Side-chain substitutions in an antibody Fv against a Ner DNA-binding domain

The target is a bacterial protein containing a Ner winged helix-turn-helix DNA-binding domain. The site is a mostly helical surface with adjoining loops, where arginines and a lysine lie among alanines, leucines and accessible backbone groups.

Target sequence: MMQQDWHPADIIAALKKRGTSLAAVSRNAGLASSTLTNALNRRWPKGERLIAEALGIAPEQIWPSRYR

Starting Fv: VH: EVQLVQSGAEVKKPGASVKVSCKASGYTITDHIHHWVRQAPGQGLEWIGYINLLLDKITYRRKFQGRVTMTADTSTSTVYMELSSLRSEDTAVYYCARQGIPVTYGILDIYWGQGTLVTVSS VL: DVQVTQSPSSLSASVGDRVTITCRSSQSIEDPDEENVVSWYLHKPGKAPQLLIYENSNRASGVPDRFSGSGSGTDFTLTISSLQPEDFATYYCQQRYGGKYTFGQGTKVEIK

Co-folded model of the target and the binder:
Amino acid sequence: MMQQDWHPADIIAALKKRGTSLAAVSRNAGLASSTLTNALNRRWPKGERLIAEALGIAPEQIWPSRYR
Amino acid sequence: EVQLVQSGAEVKKPGASVKVSCKASGYTITDHIHHWVRQAPGQGLEWIGYINLLLDKITYRRKFQGRVTMTADTSTSTVYMELSSLRSEDTAVYYCARQGIPVTYGILDIYWGQGTLVTVSS
Amino acid sequence: DVQVTQSPSSLSASVGDRVTITCRSSQSIEDPDEENVVSWYLHKPGKAPQLLIYENSNRASGVPDRFSGSGSGTDFTLTISSLQPEDFATYYCQQRYGGKYTFGQGTKVEIK
């Protein structure tokens, strides 16, 4: 059974549960506040790693379809 | 046990250049952002710029543009800041500071070097 | 360039007092996709600056809970709920906007 990619809303909620936000993760990496949103919409390996590290899991667990 | 150890104090004449080193241990520098900040005697803190090795991006405060160069050597885990065309008002303690993506739980941490006194005197 | 103004520039207080320091940015918030974000630092002579608060209100690791940050937009506040003898220092806010950083001029807190 193929694992599904996380829904963007689930990614955002998981970040909030850890006391952060997508905008905060973006700024902490030296990006503009809104830039990391692009990783939700399209493949961007560096942006995916930033989000995954903030969640404490591997990026292929969040986006299985992007890491085959 | 993150540590940032900076090079020793320097005395320079006006018009010279100085290159301050910041040797990192306990982490991988290519995963982080390194800032440079200074404080002149009797003055407040002043941000100079950063080198973002995670994204291969360098940003300088406008007033230092053209005089400052930030570099890194990953083989020695060292970041550098070079300031050229020195003036007496560049006399300050220069700090490196690591900011970056926390490796655990998304918590922002910042670590400072001990500071490097640069004195510019005629 | 953005200007960041702290208030007051200095103050004297007794141990146990509540201290409030404000930080105001000259940057107009016209871009809905960007915002001012403030960090607060404590700085003592001869020591490196110490991060107290980041992302407006998040306490840095190891910072006592008497330190709190609040605010948004162009107005930000650091509060020390019960001043301790070790809190004698100069406090700086640092604004981040558009990928650049600006320190306020500092607030010197003196203990009576």
């Amino acid at each position: 059974m193929m694992q599904q990619d996380w829904h963007p809303a689930d990614i955002i909620a998981a970040l909030k549960k850890r006391g952060t936000s997508l905008a905060a993760v973006s700024r902490n990496a030296g990006l503009a506040s809104s830039t990391l949103t692009n990783a939700l919409n399209r493949r961007w390996p560096k942006g995916e790693r930033l989000i995954a590290e903030a969640l404490g899991i591997a990026p292929e667990q969040i986006w299985p379809s992007r890491y085959r | 046990e993150v540590q940032l150890v900076q090079s020793g104090a320097e005395v320079k004449k006006p018009g010279a250049s100085v290159k301050v080193s910041c040797k990192a241990s306990g982490y991988t520098i290519t995963d982080h952002i390194h800032h440079w900040v200074r404080q002149a005697p009797g003055q407040g803190l002043e941000w100079i710029g950063y080198i973002n090795l995670l994204l291969d991006k360098i940003t300088y405060r406008r007033k230092f543009q053209g005089r400052v160069t930030m570099t890194a050597d990953t083989s020695t885990s060292t970041v550098y800041m070079e300031l050229s065309s020195l003036r007496s008002e560049d006399t300050a303690v220069y700090y490196c500071a690591r900011q970056g993506i926390p490796v655990t739980y998304g918590i922002l941490d910042i670590y400072w070097g001990q500071g490097t006194l640069v004195t510019v005197s005629s | 360039d953005v200007q960041v103004t702290q208030s007051p520039s200095s103050l004297s207080a007794s141990v146990g007092d509540r201290v409030t320091i404000t930080c105001r940015s000259s940057q107009s918030i016209e871009d809905p996709d960007e915002e001012n974000v403030v960090s607060w630092y404590l700085h003592k002579p001869g020591k490196a600056p110490q991060l107290l608060i980041y992302e407006n209100s998040n306490r840095a690791s190891g910072v006592p809970d008497r330190f709190s940050g609040s605010g948004s937009g162009t107005d930000f506040t650091l509060t020390i709920s019960s001043l301790q003898p070790e809190d004698f220092a100069t406090y700086y806010c640092q604004q981040r906007y558009g990928g650049k950083y600006t320190f306020g001029q500092g607030t010197k807190v003196e203990i009576k």

Binder residues are marked HC for the heavy chain or LC for the light chain, and unmarked residues belong to the target. Numbering runs sequentially along each chain rather than following an antibody scheme. Every structure and effect on binding here comes from computation, not experiment. Each step modifies the best design so far, called the reference.

Step 1 is HC N52Y, in CDR-H2, where the asparagine hydrogen-bonds to the backbone of A29. The variant's predicted grip on the target is far looser than before. It cannot be placed reliably, so there are no new contacts to inspect. A tyrosine is probably too large for a position this close to the target's main chain.

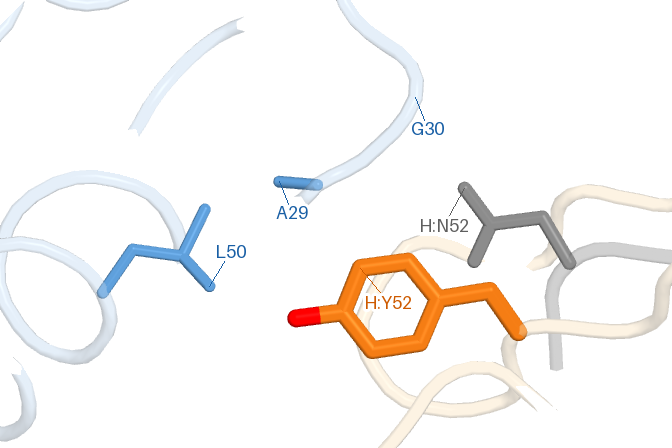
HC N52Y, with the old side chain gray, the new one orange, and target residues A29, G30 and L50 blue. Each close-up shows one of several predicted models, with close polar atoms joined by dashes; the text follows the consensus of the predictions, so the two can differ.

Step 2 is HC L54F, in the same loop. The leucine rests against L50, and its backbone hydrogen-bonds to K46. Think of this substitution as a predicted upgrade to binding, and the variant becomes the reference. Phenylalanine keeps those contacts and also lies against K46, plausibly because a broad ring can cover both a leucine and the aliphatic stem of a lysine. Elsewhere, HC D31 gains a salt bridge to R49, HC P102 meets R49, and HC Y105 meets R18.

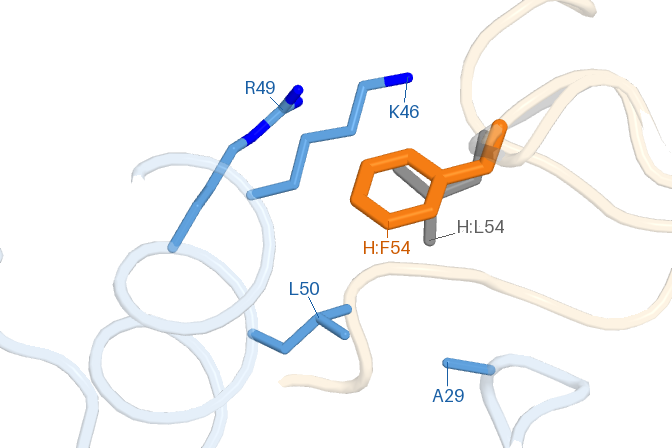
HC L54F with target residues A29, K46, R49 and L50.

Step 3 combines HC I33Y, HC Q99N and LC E34S. The isoleucine sits on A29, the glutamine hydrogen-bonds to the side chain and backbone of N28, and the glutamate does likewise with S33. The modelled complex holds together far less tightly than the reference, and no dependable arrangement emerges. The tyrosine may crowd A29 while the shorter polar groups fall short of their partners, but these effects cannot be separated.

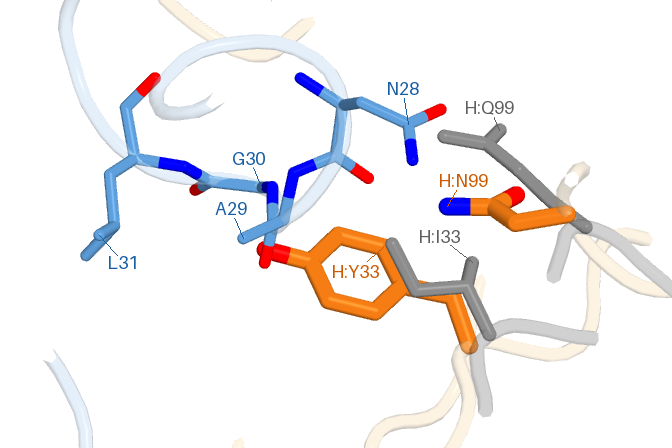
HC I33Y and HC Q99N laid onto the reference pose, with target residues N28, A29, G30 and L31.

Step 4 is LC V37D, replacing a CDR-L1 valine that leans on R27. With this substitution, the computed interaction is undermined. The aspartate does form a salt bridge with R27, but CDR-H3 loses backbone hydrogen bonds from HC G100 to N28 and HC Y105 to E53, along with HC P102's contact with R49. The new ion pair apparently does not repay the loss of nonpolar packing and the disturbance elsewhere.

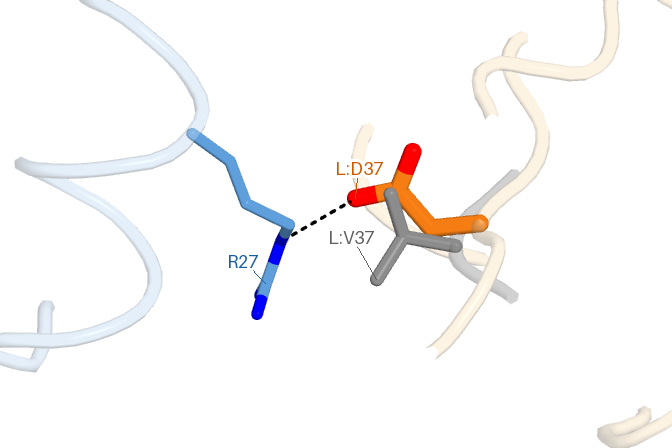
LC V37D beside target residue R27.

Step 5, LC V37L, exchanges the same valine against R27 for a longer hydrophobic residue. The variant's predicted affinity sinks far below the reference's, and its position on the target is uncertain. Together with the aspartate result, this suggests that the position needs a compact shape as well as nonpolar character.

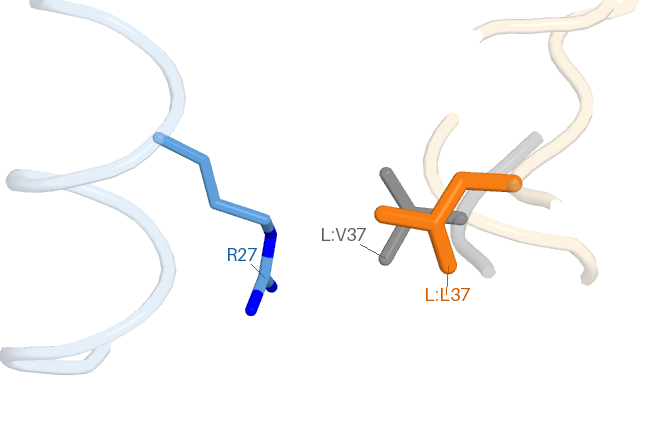
LC V37L beside target residue R27.

Step 6 brings together HC P102S, LC E35R and LC E55V. The proline contacts R49, L50 and E53, both glutamates form salt bridges with R27, and LC E55 also touches A24. The modelled grip is about as tight as before, and the reference stays. The Fv, however, sits differently. LC R35 hydrogen-bonds to the K16 backbone, lies against G19 and pairs with its main chain, while LC V55 meets K17 and HC S102 has no lasting partner. Because the binding mode changes, the tie does not show that the glutamates are dispensable in the original one.

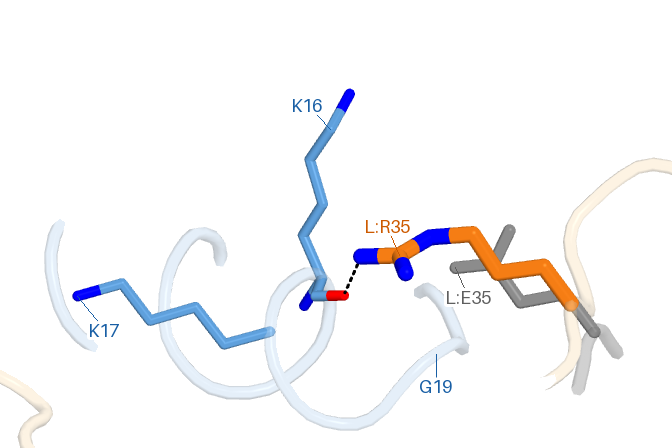
LC E35R with target residues K16, K17 and G19, the old binder laid onto the new pose.

Step 7, HC N52H, returns to the asparagine that bonds to the A29 backbone. This counts as a downgrade to predicted binding. Histidine keeps the bond, HC Y50 gains one to the G30 backbone, and HC L55 and HC D56 engage K46. But HC Q99 and HC G100 lose hydrogen bonds to N28, and HC P102 leaves R49. The ring may fit only at the expense of CDR-H3, a milder form of the crowding suspected for tyrosine.

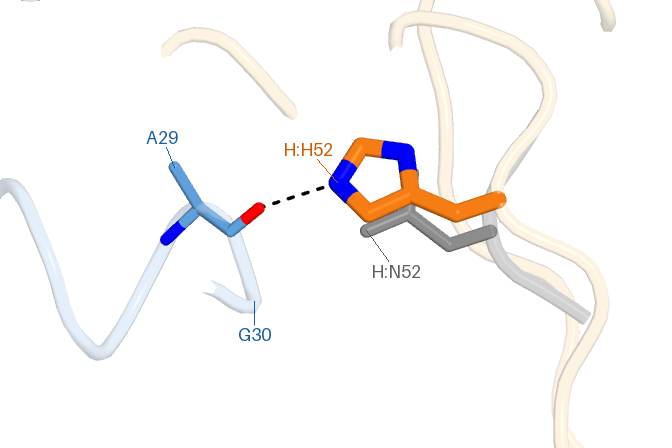
HC N52H with target residues A29 and G30.

Step 8 is HC Y50T, removing a CDR-H2 ring that only grazes G30. The complex is predicted to hold about as tightly as the reference, and the substitution is not kept. Threonine makes no persistent contact, and hydrogen bonds from HC Q99 and HC G100 to N28 disappear. Neither the ring nor those bonds seem essential here, so their loss alone probably does not explain the histidine result.

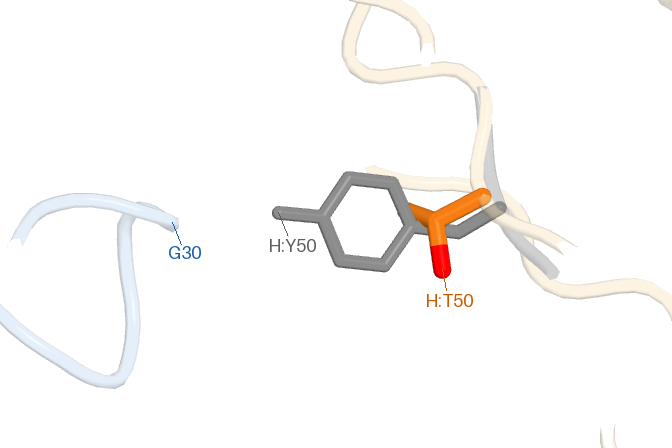
HC Y50T beside target residue G30.

Step 9 is LC R96D, in CDR-L3. The arginine lies against R27, a like charge, and hydrogen-bonds to the backbone of L31. The charge reversal severely undermines the computed interaction, leaving no trustworthy pose. An acid looks attractive beside R27, but aspartate may be too short to replace the packing, and it adds negative charge where LC E35 and LC E55 already serve that arginine.

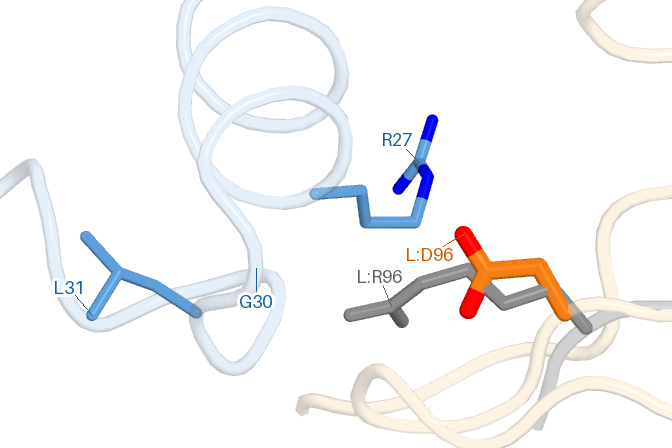
LC R96D with target residues R27, G30 and L31.

Step 10, LC V37W, puts an indole in place of the valine touching R27. The expected affinity falls far below that of the reference, and the Fv finds no well-defined placement. As with leucine, lack of room is the simplest reading.

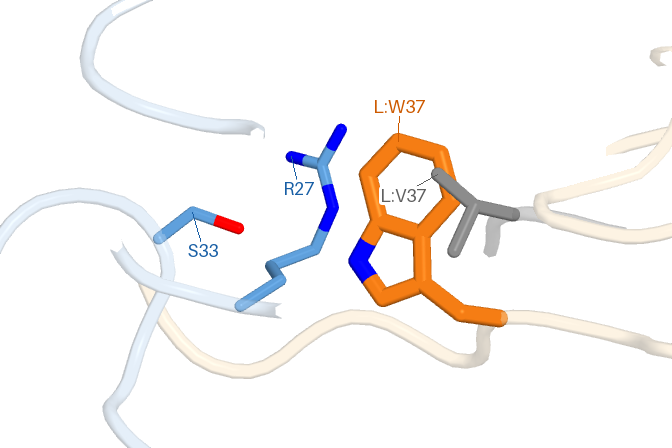
LC V37W with target residues R27 and S33.

Step 11 is HC F54V, at the phenylalanine that covers K46 and L50 and bonds to K46 through its backbone. The predicted grip is much looser than before, with no reliable structure to examine. The order here is phenylalanine, then leucine, then valine, which suggests that the position rewards hydrophobic reach and area.

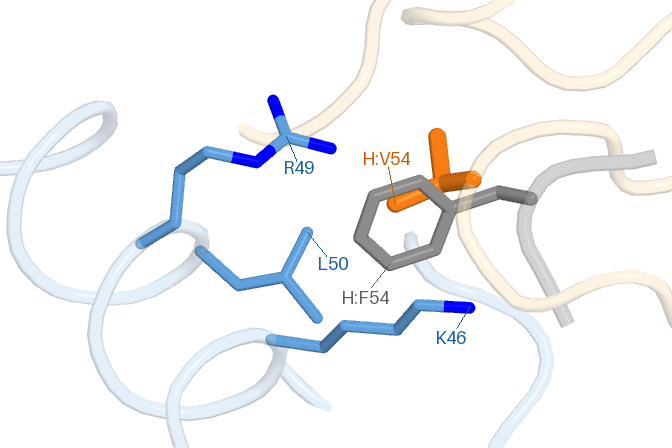
HC F54V with target residues K46, R49 and L50.

Step 12 combines HC G100K, HC Y105P and LC R96Q. The glycine's backbone bonds to N28. The tyrosine contacts the target's R18, L55 and G56 and makes main-chain hydrogen bonds with E53 and A54, while the arginine touches R27 and bonds to the L31 backbone. Think of this set as a large predicted upgrade, and all three substitutions enter the reference.

LC Q96 still lies against R27 and now bonds to its backbone, HC P105 rests on T20 and A54, and HC K100 has no stable contact. HC Y50 engages G30 and HC L55 reaches K46, while HC D31 and HC P102 release R49 and LC D33 leaves S34. Glutamine plausibly relieves repulsion with R27 while keeping the reach that aspartate lacks, though no single substitution can be given the credit.

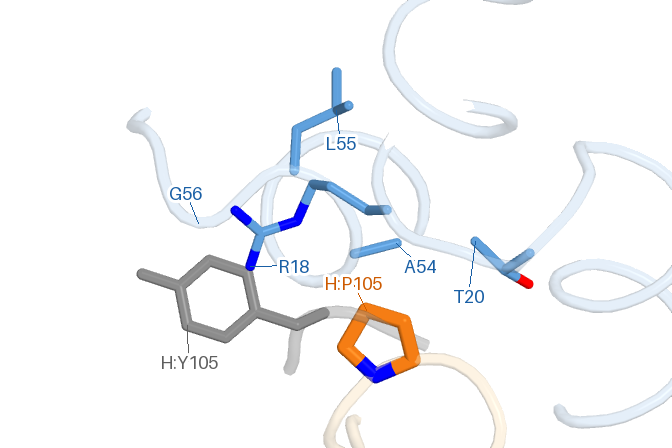
HC Y105P with target residues R18, T20, A54, L55 and G56.

Step 13 is LC G99R, at a CDR-L3 glycine in marginal contact with G30, L31 and A32. The modelled complex is about as tight as the reference, so the glycine stays. The arginine settles against L31, and HC P102 picks up L50. These contacts bring no clear benefit, perhaps because ordering a long, flexible side chain has its own cost.

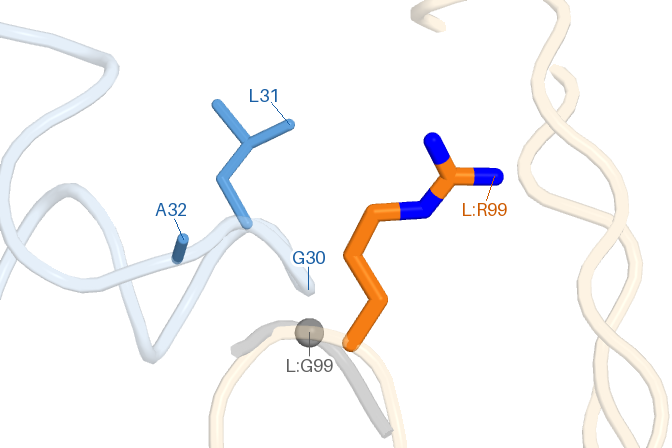
LC G99R with target residues G30, L31 and A32.

Step 14 makes HC N52I, HC P105V and LC G98V. The asparagine bonds to the A29 backbone, the proline sits on T20 and A54, and the glycine skims A32. Together the substitutions greatly weaken the predicted interaction. The new side chains only brush the target, although HC D31 regains R49 and HC V103 meets N28. Isoleucine's side chain cannot supply the hydrogen bond to A29, which is one likely cause, but the valines may contribute too.

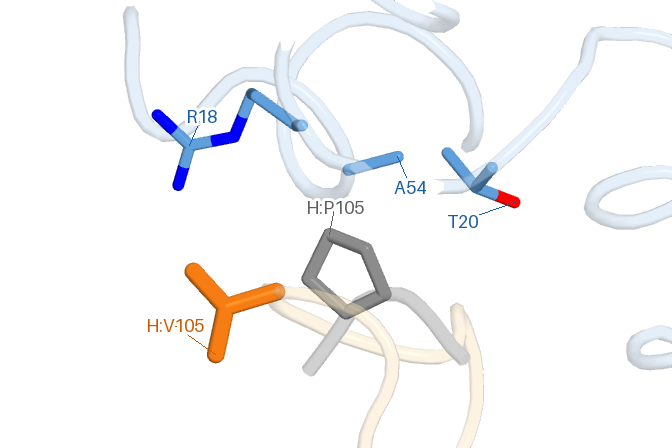
HC P105V with target residues R18, T20 and A54.

Step 15 is HC P105S alone, again replacing the proline on T20 and A54. The variant's predicted affinity rises above the reference's, and the serine is carried forward. It hydrogen-bonds to R18 and pairs its backbone with that of A54. HC V103 also bonds to the A54 main chain, HC P102 contacts L50, and the salt bridge from HC D31 to R49 returns. Serine offers a hydroxyl and restores the amide hydrogen that proline lacks, which probably helps CDR-H3 fasten along this edge of the site.

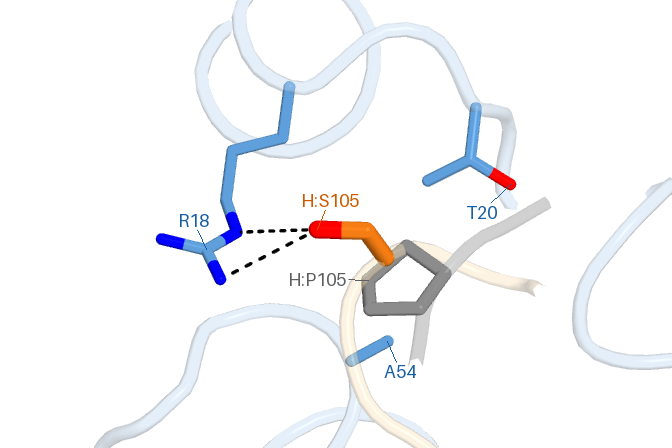
HC P105S with target residues R18, T20 and A54.

Step 16 combines HC T104V, HC L108S and LC Q96R. The threonine hydrogen-bonds to R18, the leucine lightly touches N28, and the glutamine lies against R27 and bonds to its backbone. The computed grip is far looser than before. HC V104 loses the bond to R18, HC S108 has no consistent partner, and LC R96 again lies against R27 and bonds to the L31 backbone. HC I33 leaves A29 and HC Y50 leaves G30, while new contacts form at N28, G30 and S34. Renewed repulsion and the missing threonine hydroxyl are both plausible causes, but neither is tested alone.

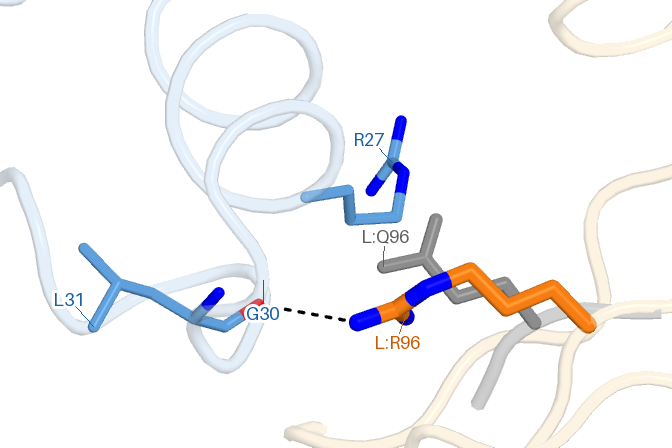
LC Q96R with target residues R27, G30 and L31.

Step 17 makes HC K57S, HC P102E and LC Y101W. The proline nestles against L50 and E53, whereas the lysine only grazes L31 and the tyrosine skims R27 and G30. This amounts to a large downgrade in predicted binding. The Fv shifts, HC E102 bonds to N28 through its backbone, and the other new residues make no sustained contact. The links from HC D31 to R49, HC V103 to A54 and HC T104 to R18 are lost. Replacing a rigid proline with an acid near E53 could displace the loop, though the accompanying substitutions may share the blame.

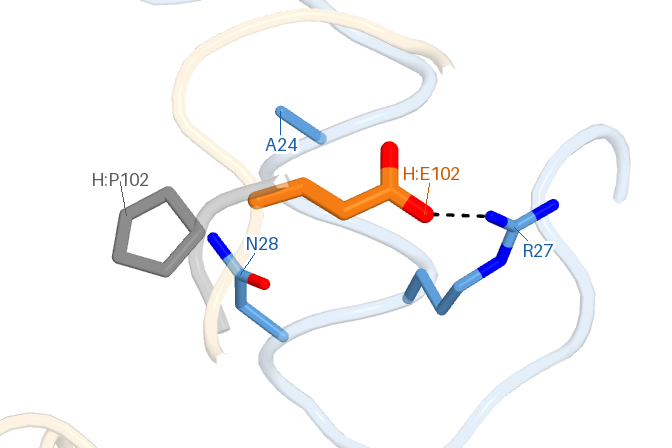
HC P102E with target residues A24, R27 and N28, the old binder laid onto the new pose.

The best design overall is the one from step 15, which differs from the start by HC L54F, HC G100K, HC Y105S and LC R96Q. It is predicted to bind far better than the starting Fv, and its interface is modelled with confidence.

Final Fv: VH: EVQLVQSGAEVKKPGASVKVSCKASGYTITDHIHHWVRQAPGQGLEWIGYINLFLDKITYRRKFQGRVTMTADTSTSTVYMELSSLRSEDTAVYYCARQKIPVTSGILDIYWGQGTLVTVSS VL: DVQVTQSPSSLSASVGDRVTITCRSSQSIEDPDEENVVSWYLHKPGKAPQLLIYENSNRASGVPDRFSGSGSGTDFTLTISSLQPEDFATYYCQQQYGGKYTFGQGTKVEIK

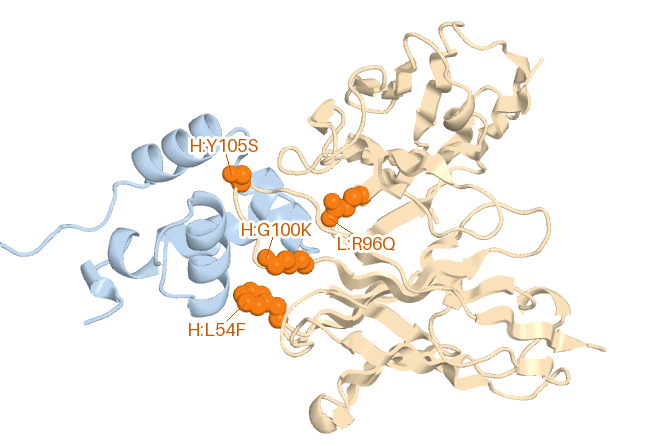
The whole final complex, with the target pale blue, the binder pale orange, and side chains that differ from the start as orange spheres.

The predictions favor a heavy chain that fits closely over N28 to L31 and reaches across the helix bearing K46, R49 and L50. The clearest preferences are a small hydrogen-bonding asparagine at HC 52, a broad hydrophobic ring at HC 54, and serine over proline at HC 105. Around them, HC I33 and HC I101 cover A29, HC Q99 bonds to the N28 backbone, HC D31 pairs with R49, and HC P102 rests on L50 and E53. The hydroxyl-bearing HC T104 and HC S105 engage R18, while the loop's backbone pairs with A54.

On the light chain, the favored design bonds to S33 through LC E34 and surrounds R27 with glutamates at LC 35 and LC 55, a compact valine at LC 37 and a neutral glutamine at LC 96. The glutamates' roles are inferred from their contacts, and the glutamine is tested only alongside other changes. The predictions argue against rings at HC 52, a short side chain at HC 54, extra bulk at LC 37, and aspartate at LC 37 or LC 96. Even beside the target's basic residues, they favor a good fit over simply adding opposite charge.